The target is the dehydrogenase E1 component from Paenibacillus.

Target sequence: MKSLNNAIAGQAVLAGSTSDHDLERMLLIRQYELSVLGLFSSGHVTGTTHTCMGQEYIPVALNPFIEEEDFVISNHRGHGHYIARYGDAQGLLAEVMGKQGAVCNGIGGSQHIRRDRFISTGVQAEGIAVGTGIAWSYKYKQQDNLVFVYIGDGTFGRGCVYESLNFAGIWNLPMVIVVENNGIAISTQQSYSMSGSIEGRVRGFDLDYLCIRSKAVNEIREQTGDAIHRVRKESKPLVIEFITDRVASHSKGDDTRSADELERVRENYWYNQMKASDEARVEKLEEAVRNQMQTLQELVIHREGAKWVDYEKRKNK

Starting binder sequence: MDEEMLEELMRAVDRADRSGDPEDRREFERLMEKFARRMGPSRVVLILFVLGYLYEFGNFLIFLR

Backbone model:
Amino acid sequence: MKSLNNAIAGQAVLAGSTSDHDLERMLLIRQYELSVLGLFSSGHVTGTTHTCMGQEYIPVALNPFIEEEDFVISNHRGHGHYIARYGDAQGLLAEVMGKQGAVCNGIGGSQHIRRDRFISTGVQAEGIAVGTGIAWSYKYKQQDNLVFVYIGDGTFGRGCVYESLNFAGIWNLPMVIVVENNGIAISTQQSYSMSGSIEGRVRGFDLDYLCIRSKAVNEIREQTGDAIHRVRKESKPLVIEFITDRVASHSKGDDTRSADELERVRENYWYNQMKASDEARVEKLEEAVRNQMQTLQELVIHREGAKWVDYEKRKNK
Amino acid sequence: MDEEMLEELMRAVDRADRSGDPEDRREFERLMEKFARRMGPSRVVLILFVLGYLYEFGNFLIFLR
């Protein structure tokens, strides 16, 4: 017990926050994004992708609060939201590559996913408006379900978002709106497009609000669990703002951040912090995940194209 | 609040969606216009709201011509 206390004290931030199961899921999301970026470089994938790297912990932390019959509305950075819920990296990889076993049979690409009670779209602000309708259907039909909506800070200034927040508040919709705010890591950039704060706007609609700065999965669950449970029990909408980071995409070169800003983002990335705290643990789990993803990539890359999608389109027209 | 007006609108949505009847669709559109004038949302956002409401269980007959 004596030397264990010293080791525990040295790992307090990471040891108290993330189980191996949760860390494995975060590493799976990260490795999926790396695999897709590699496929773009090698020419196996065309189109546009937006990675969720830096934000993997958010959907992993929230997943225990999302029941099977709850609805999730994701966005153009939705790979992590999908994998956290379903674990299905293989189907998502096949989708991006247009191969058999694809989630949407190859028509969704990297930005459009539909499965059961999960949708994502590259069309930004309109998902929250659709979400208000789904949430009302649950309330009106007396179903004890929630709608979780993931939205970025860059979208939060759109007019349809404010109309949707008003609906949520007026009708007490059973919604959890998750704002993934990665603009604050760039210091002042949010002020160019949005007057005031996200909190100020949310409170202006008389909605419940939480701000989460932690990347520690169990700490996030402790901070959010009761509030989410109250949404389900009381049908009172909640906005959770995560102050988070976006790690640069390697495939399209659309990152305009300075070298100093990118260095701060890398230093704050949960992956780099976890490795610094317990390198052996991360390397062991990462090796397993990397081997899994490499096997999946090799399997999928040699599959036939997702032909039933073309058949279904002809048949249903 | 205005929950009663919303419930009236959504009952009209359900009728039009179930029947596909032009008269039910016109009544839905009348109530939607009345609702929009009172509450102030754009027609586009109301349409997206209705699409979400019907997403899992709707027939989508309300959107036939």

All structures and binding effects described here were computed, not measured.

Were the binder to take on p.Met39Ile + p.Gly52Trp + p.Tyr55Trp, the predicted result would be a large loss of binding against the starting design, which served as the reference. No reliable complex emerged. Binder Gly52, in helix 3, had grazed target Val130, Gly133 and Ile134, so tryptophan may not have fitted there. The other mutations replaced a faint contact with target Ile170 and a tyrosine hydrogen-bonded to target Arg114, and either could have contributed.

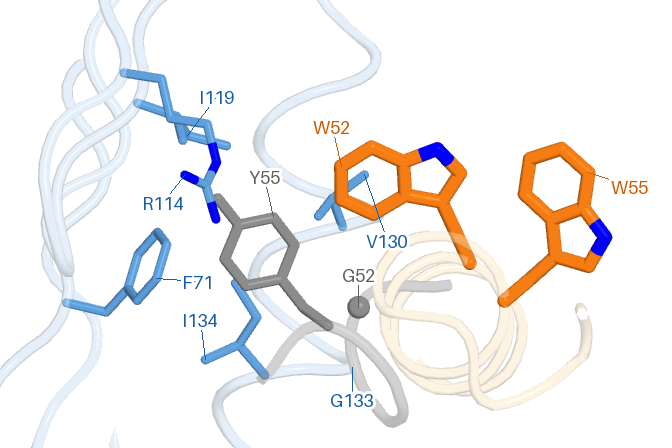
The p.Tyr55Trp + p.Gly52Trp mutations laid onto the earlier pose near target Phe71, Arg114, Val130, Gly133 and Ile134, with old side chains gray, new ones orange and target residues blue. Dashes in these pictures mark polar contacts in a single prediction; the text goes by what most predictions agree on, which may be fewer bonds.

Variant 2, p.Phe35Tyr + p.Gly52Asn: predicted binding deteriorated sharply versus the reference, and the binder's placement became uncertain. Binder Phe35, in helix 2, had rested against target Trp171, and tyrosine added a hydroxyl to that ring. Asparagine brought an amide into the largely nonpolar surroundings of Gly52, where it may have lacked both room and hydrogen-bond partners.

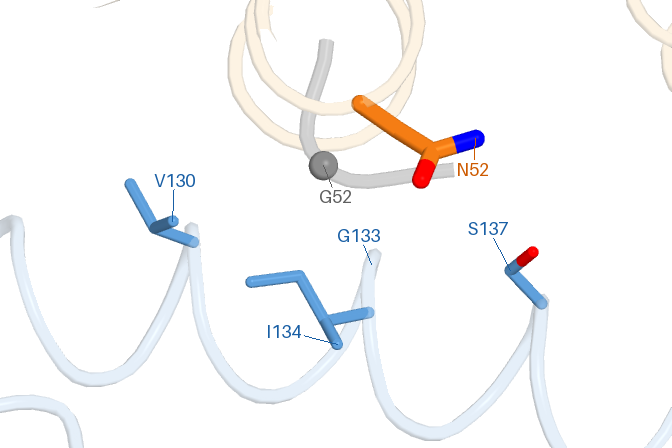
The p.Gly52Asn mutation beside target Val130, Gly133, Ile134 and Ser137.

Carrying p.Leu6Phe + p.Tyr55Lys, the binder formed a modelled interaction that roughly matched that of the reference. In helix 1, Phe6 met target Trp136 and Trp171 just as leucine had. Lys55 gave up the tyrosine's contacts with target Phe71 and Arg114 and sat near the like charges of target Arg117 and Lys141. The pose shifted, drawing binder Glu56 and Phe57 out of their packing against those two residues. The contacts did not explain why this cost so little.

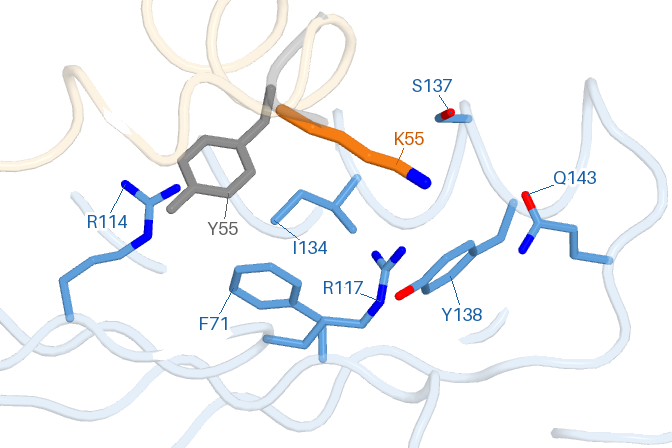
The p.Tyr55Lys mutation among target Phe71, Arg114, Arg117, Ile134 and Tyr138.

With p.Met10Trp + p.Phe49Thr, the binder was predicted to hold the target far less firmly, with no dependable binding geometry. Binder Phe49, in helix 3, had covered target Thr132, Gly133, Trp136, Phe167 and Trp171. A short, polar threonine probably could not fill this aromatic patch, although the added bulk at binder position 10, next to target Trp136, may also have mattered.

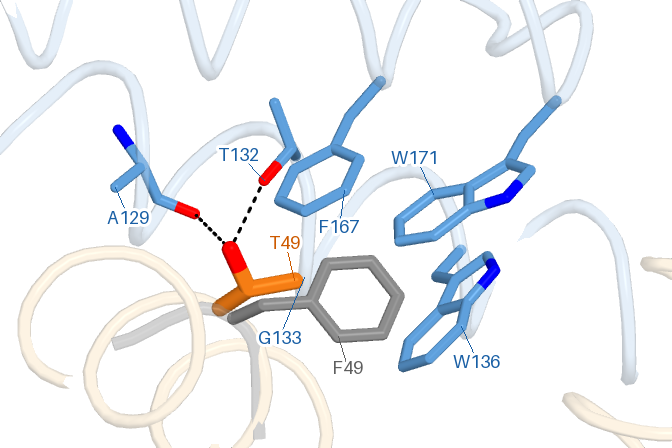
The p.Phe49Thr mutation facing target Thr132, Gly133, Trp136, Phe167 and Trp171.

Computed for p.Leu6Thr + p.Met10Lys + p.Gly52Met: much weaker binding, and no trustworthy placement. Binder Leu6 and Met10 had both lain against target Trp136, with Leu6 also reaching Trp171. Making one polar and the other charged plausibly eroded the hydrophobic face of helix 1, while methionine may have crowded position 52.

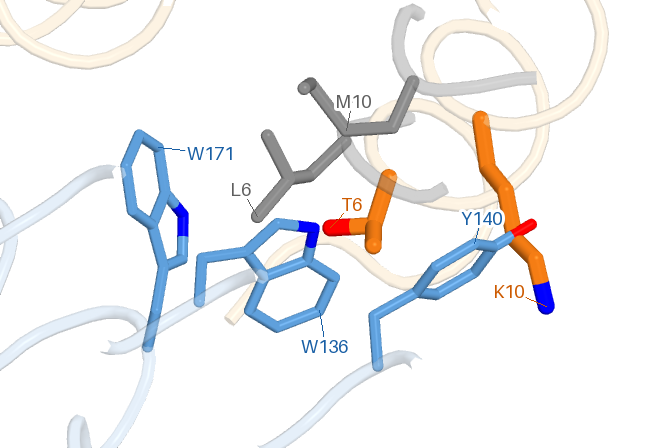
The p.Leu6Thr + p.Met10Lys mutations laid onto the earlier pose near target Trp136, Tyr140 and Trp171.

Predicted binding by the p.Leu48Tyr + p.Tyr53Gln + p.Glu56Asn variant trailed far behind that of the reference, and the complex could not be modelled with confidence. Binder Leu48 had adjoined target Glu126, Ala129 and Val130, where tyrosine may have been too bulky. Glutamine removed the ring that Tyr53 had spread over target Gly133, Trp136, Ser137 and Tyr140, and asparagine lacked the charge for Glu56's salt bridge to target Arg117. Their separate costs were unknown.

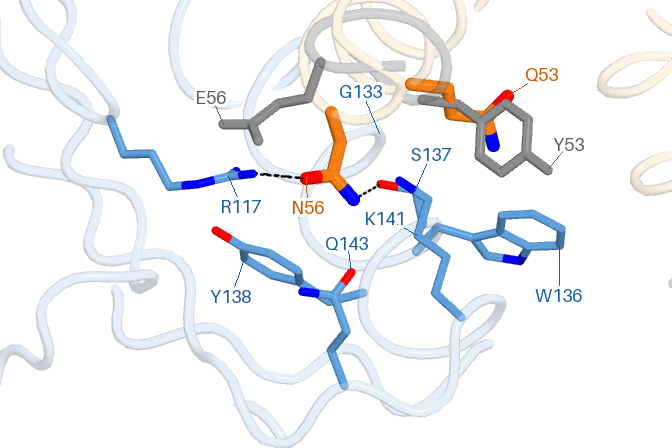
The p.Tyr53Gln + p.Glu56Asn mutations near target Arg117, Gly133, Trp136, Ser137 and Tyr138.

Were the binder to adopt p.Met10Phe + p.Glu56Asp, the expected result would be essentially no change in binding. Phe10 kept methionine's contact with target Trp136. The shorter Asp56, in the loop after helix 3, made no lasting target contact, so the bridge to Arg117 appeared dispensable. Its neighbours rearranged, perhaps compensating: binder Tyr55 lost its hydrogen bond to target Arg114 but reached Ile134, and binder Phe57 moved from target Lys141 to Phe71 and Arg114.

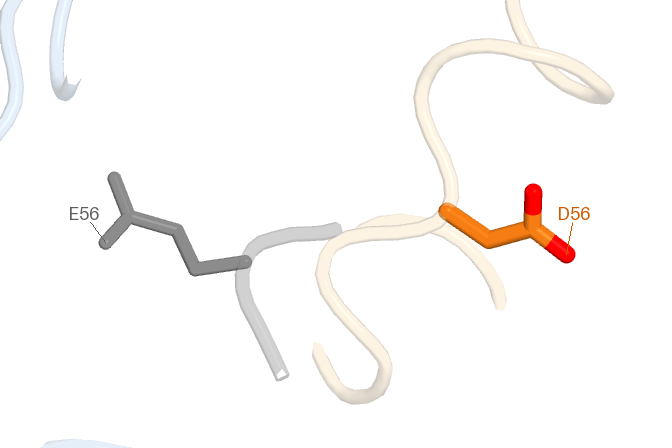
The p.Glu56Asp mutation, with the old binder laid onto the new pose and no target residue near enough to be drawn.

Variant 8, p.Leu46Glu + p.Glu56Leu: computed binding fell steeply versus the reference, leaving no credible pose. Leu56 could not pair with target Arg117, but the previous variant had tolerated losing that bridge. Binder Leu46 had made no stable contact with the target, so a charge there may instead have disturbed the binder's own fold, something the contacts could not establish.

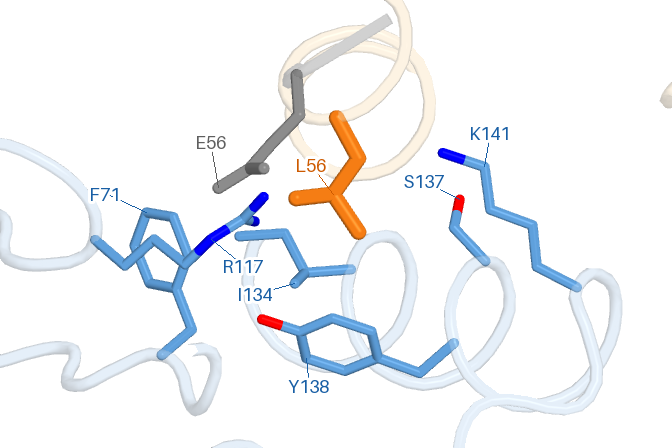
The p.Glu56Leu mutation near target Phe71, Arg117, Ile134, Tyr138 and Lys141.

Carrying p.Asp2Arg + p.Tyr55Leu, the binder formed a predicted interaction stronger than that of the reference. Binder Asp2 had made no consistent contact, whereas the long Arg2 side chain reached target Ile170. Leu55 gave up the hydrogen bond to target Arg114 and nestled against Phe71 and Ile134, a nonpolar pair well suited to leucine. Binder Glu56 also gained contact with target Phe71. Either mutation could have driven the gain, and both were carried into the new reference.

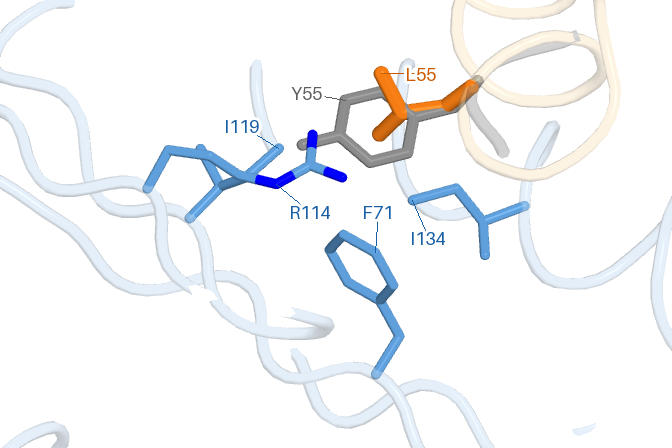
The p.Tyr55Leu mutation beside target Phe71, Arg114, Ile119 and Ile134.

With p.Arg2Leu + p.Phe49Asn + p.Phe57Leu, the binder held the target much less firmly in the prediction, and its position was unresolved. As with threonine earlier, a small polar residue at binder position 49 probably served the target's aromatic patch poorly. The two leucines also replaced side chains that had touched target Ile170 and Lys141, so asparagine was not the only suspect.

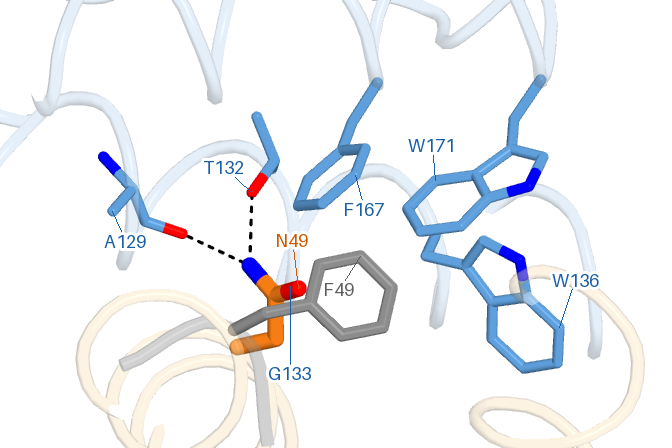
The p.Phe49Asn mutation facing target Gly133, Trp136, Phe167 and Trp171.

Computed for p.Glu3Ala + p.Gly52Ala: far weaker binding, without a reliable docked structure. Binder Glu3 had formed a salt bridge with target Lys139, which alanine could not keep. Ala52 added only a methyl group, yet every substitution of this glycine had now accompanied a large predicted loss. That suggested helix 3 ran too close to the target for any side chain there, although the position was never mutated alone.

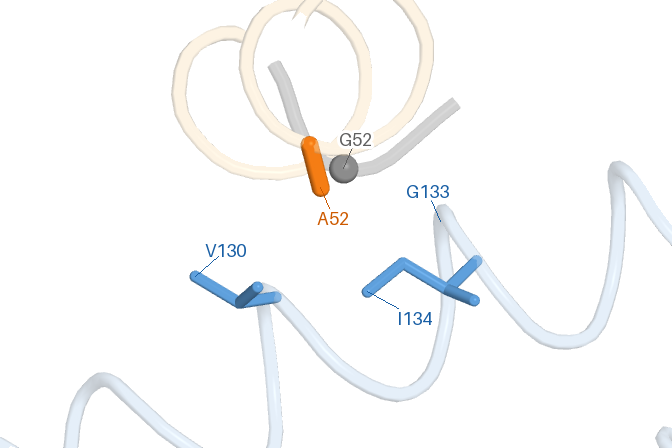
The p.Gly52Ala mutation opposite target Val130, Gly133 and Ile134.

Modelled binding by the p.Glu7Leu + p.Met39Glu + p.Val45Leu variant fell well short of that of the reference. Leu7 preserved the contacts with target Trp136 and Tyr140, but Glu39 lost methionine's light touch on target Ile170 and Trp171, a nonpolar surface ill suited to a carboxylate. Leu45 retained target Glu163 and reached Ala129, but left Cys160 and Phe167. Binder Met10 settled onto target Trp136, while Arg2 lost target Ile170 and Phe49 lost target Trp171. Thinner coverage around Phe167 and Trp171 may have explained the decline.

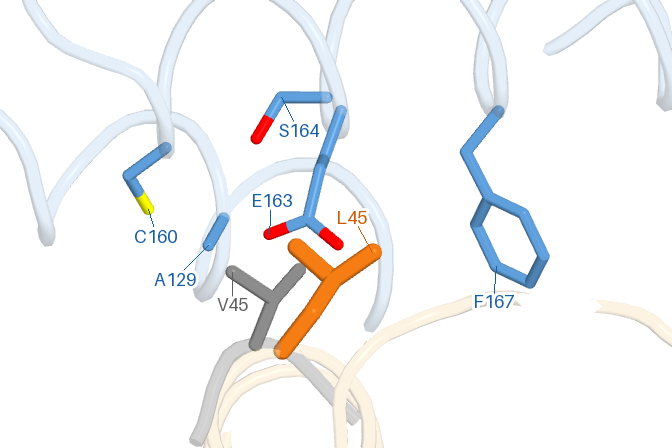
The p.Val45Leu mutation among target Ala129, Cys160, Glu163, Ser164 and Phe167.

Were the binder to acquire p.Met10Phe + p.Leu48Ser + p.Glu56Pro, the predicted result would be a large improvement in binding. Binder Met10 had only brushed target Trp136 in the reference, whereas Phe10 lay against both Trp136 and Tyr140. The smaller Ser48 kept target Ala129 and Val130, ceding Glu126 to binder Val44. Pro56 exchanged the salt bridge for a backbone hydrogen bond to target Arg117 and set its ring against Ile134 and Tyr138, perhaps stiffening the loop. Binder Asp14 gained a salt bridge to target Lys141, and Met39 closed on target Trp171. Phe10 had earlier appeared in a neutral variant, so the gain may have depended on its companions. This variant became the reference.

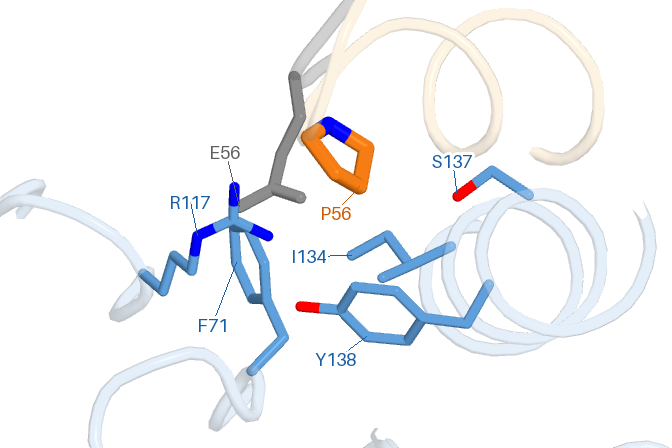
The p.Glu56Pro mutation near target Phe71, Arg117, Ile134, Ser137 and Tyr138.

Variant 14, p.Pro41Leu + p.Val45Phe + p.Phe49Met: predicted binding improved over the reference. In the loop before helix 3, Leu41 added target Glu163 to proline's contact with Phe167. Phe45 traded target Cys160 for Ser164 and, unlike the earlier leucine, stayed against Phe167. Met49 let go of target Thr132 and Trp171 but still covered Gly133, Trp136 and Phe167, suggesting that a flexible hydrophobic chain could replace the ring. Binder Arg2 reached target Trp171 and Leu6 reached Phe167, while Ser48 lost target Val130 and Gly52 lost a backbone hydrogen bond to target Ile134. The three mutations were kept together, their individual shares unresolved.

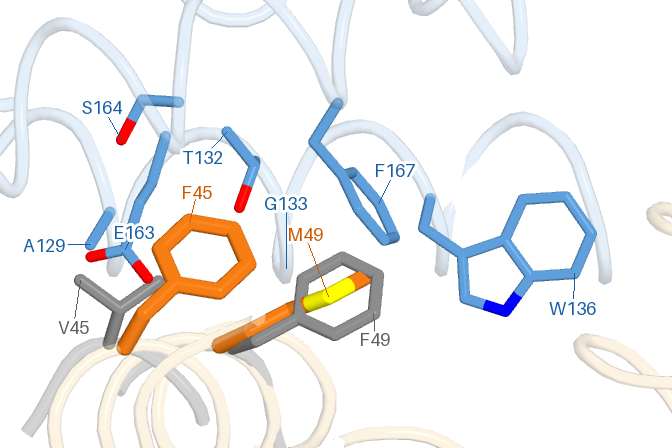
The p.Phe49Met + p.Val45Phe mutations facing target Ala129, Gly133, Trp136, Glu163, Ser164 and Phe167.

This last variant was the best overall, with a confidently modelled interface and predicted binding far above that of the starting design. It carried p.Asp2Arg + p.Met10Phe + p.Pro41Leu + p.Val45Phe + p.Leu48Ser + p.Phe49Met + p.Tyr55Leu + p.Glu56Pro.

Final binder sequence: MREEMLEELFRAVDRADRSGDPEDRREFERLMEKFARRMGLSRVFLISMVLGYLLPFGNFLIFLR

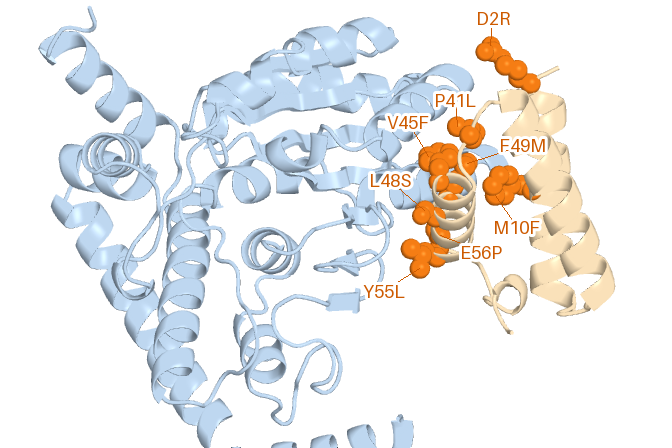
The whole final complex, with the target pale blue, the binder pale orange and side chains that differ from the start as orange spheres.

The predictions favored broad hydrophobic coverage of target Trp136, Phe167 and Trp171, supplied by binder Leu6, Phe10, Phe35, Met39, Leu41, Phe45 and phenylalanine or methionine at 49, with Arg2 reaching Ile170 and Trp171. Along helix 3, they favored a small residue at 48, glycine at 52, and Tyr53 lying across target Gly133, Trp136, Ser137 and Tyr140. Beyond these, binder Leu55 and Pro56 suited the surface formed by target Phe71, Ile134 and Tyr138. Binder Ser42 hydrogen-bonded to target Glu163 and binder Asp14 paired with target Lys141, while the original side-chain bonds to Arg114 and Arg117 appeared expendable.

Since mutations always came in groups, the cautions remained inferences. The predictions disfavored any side chain at binder position 52, small polar residues at 49, polar or charged replacements at 6, 10, 39 and 46, and loss of the ring at 53.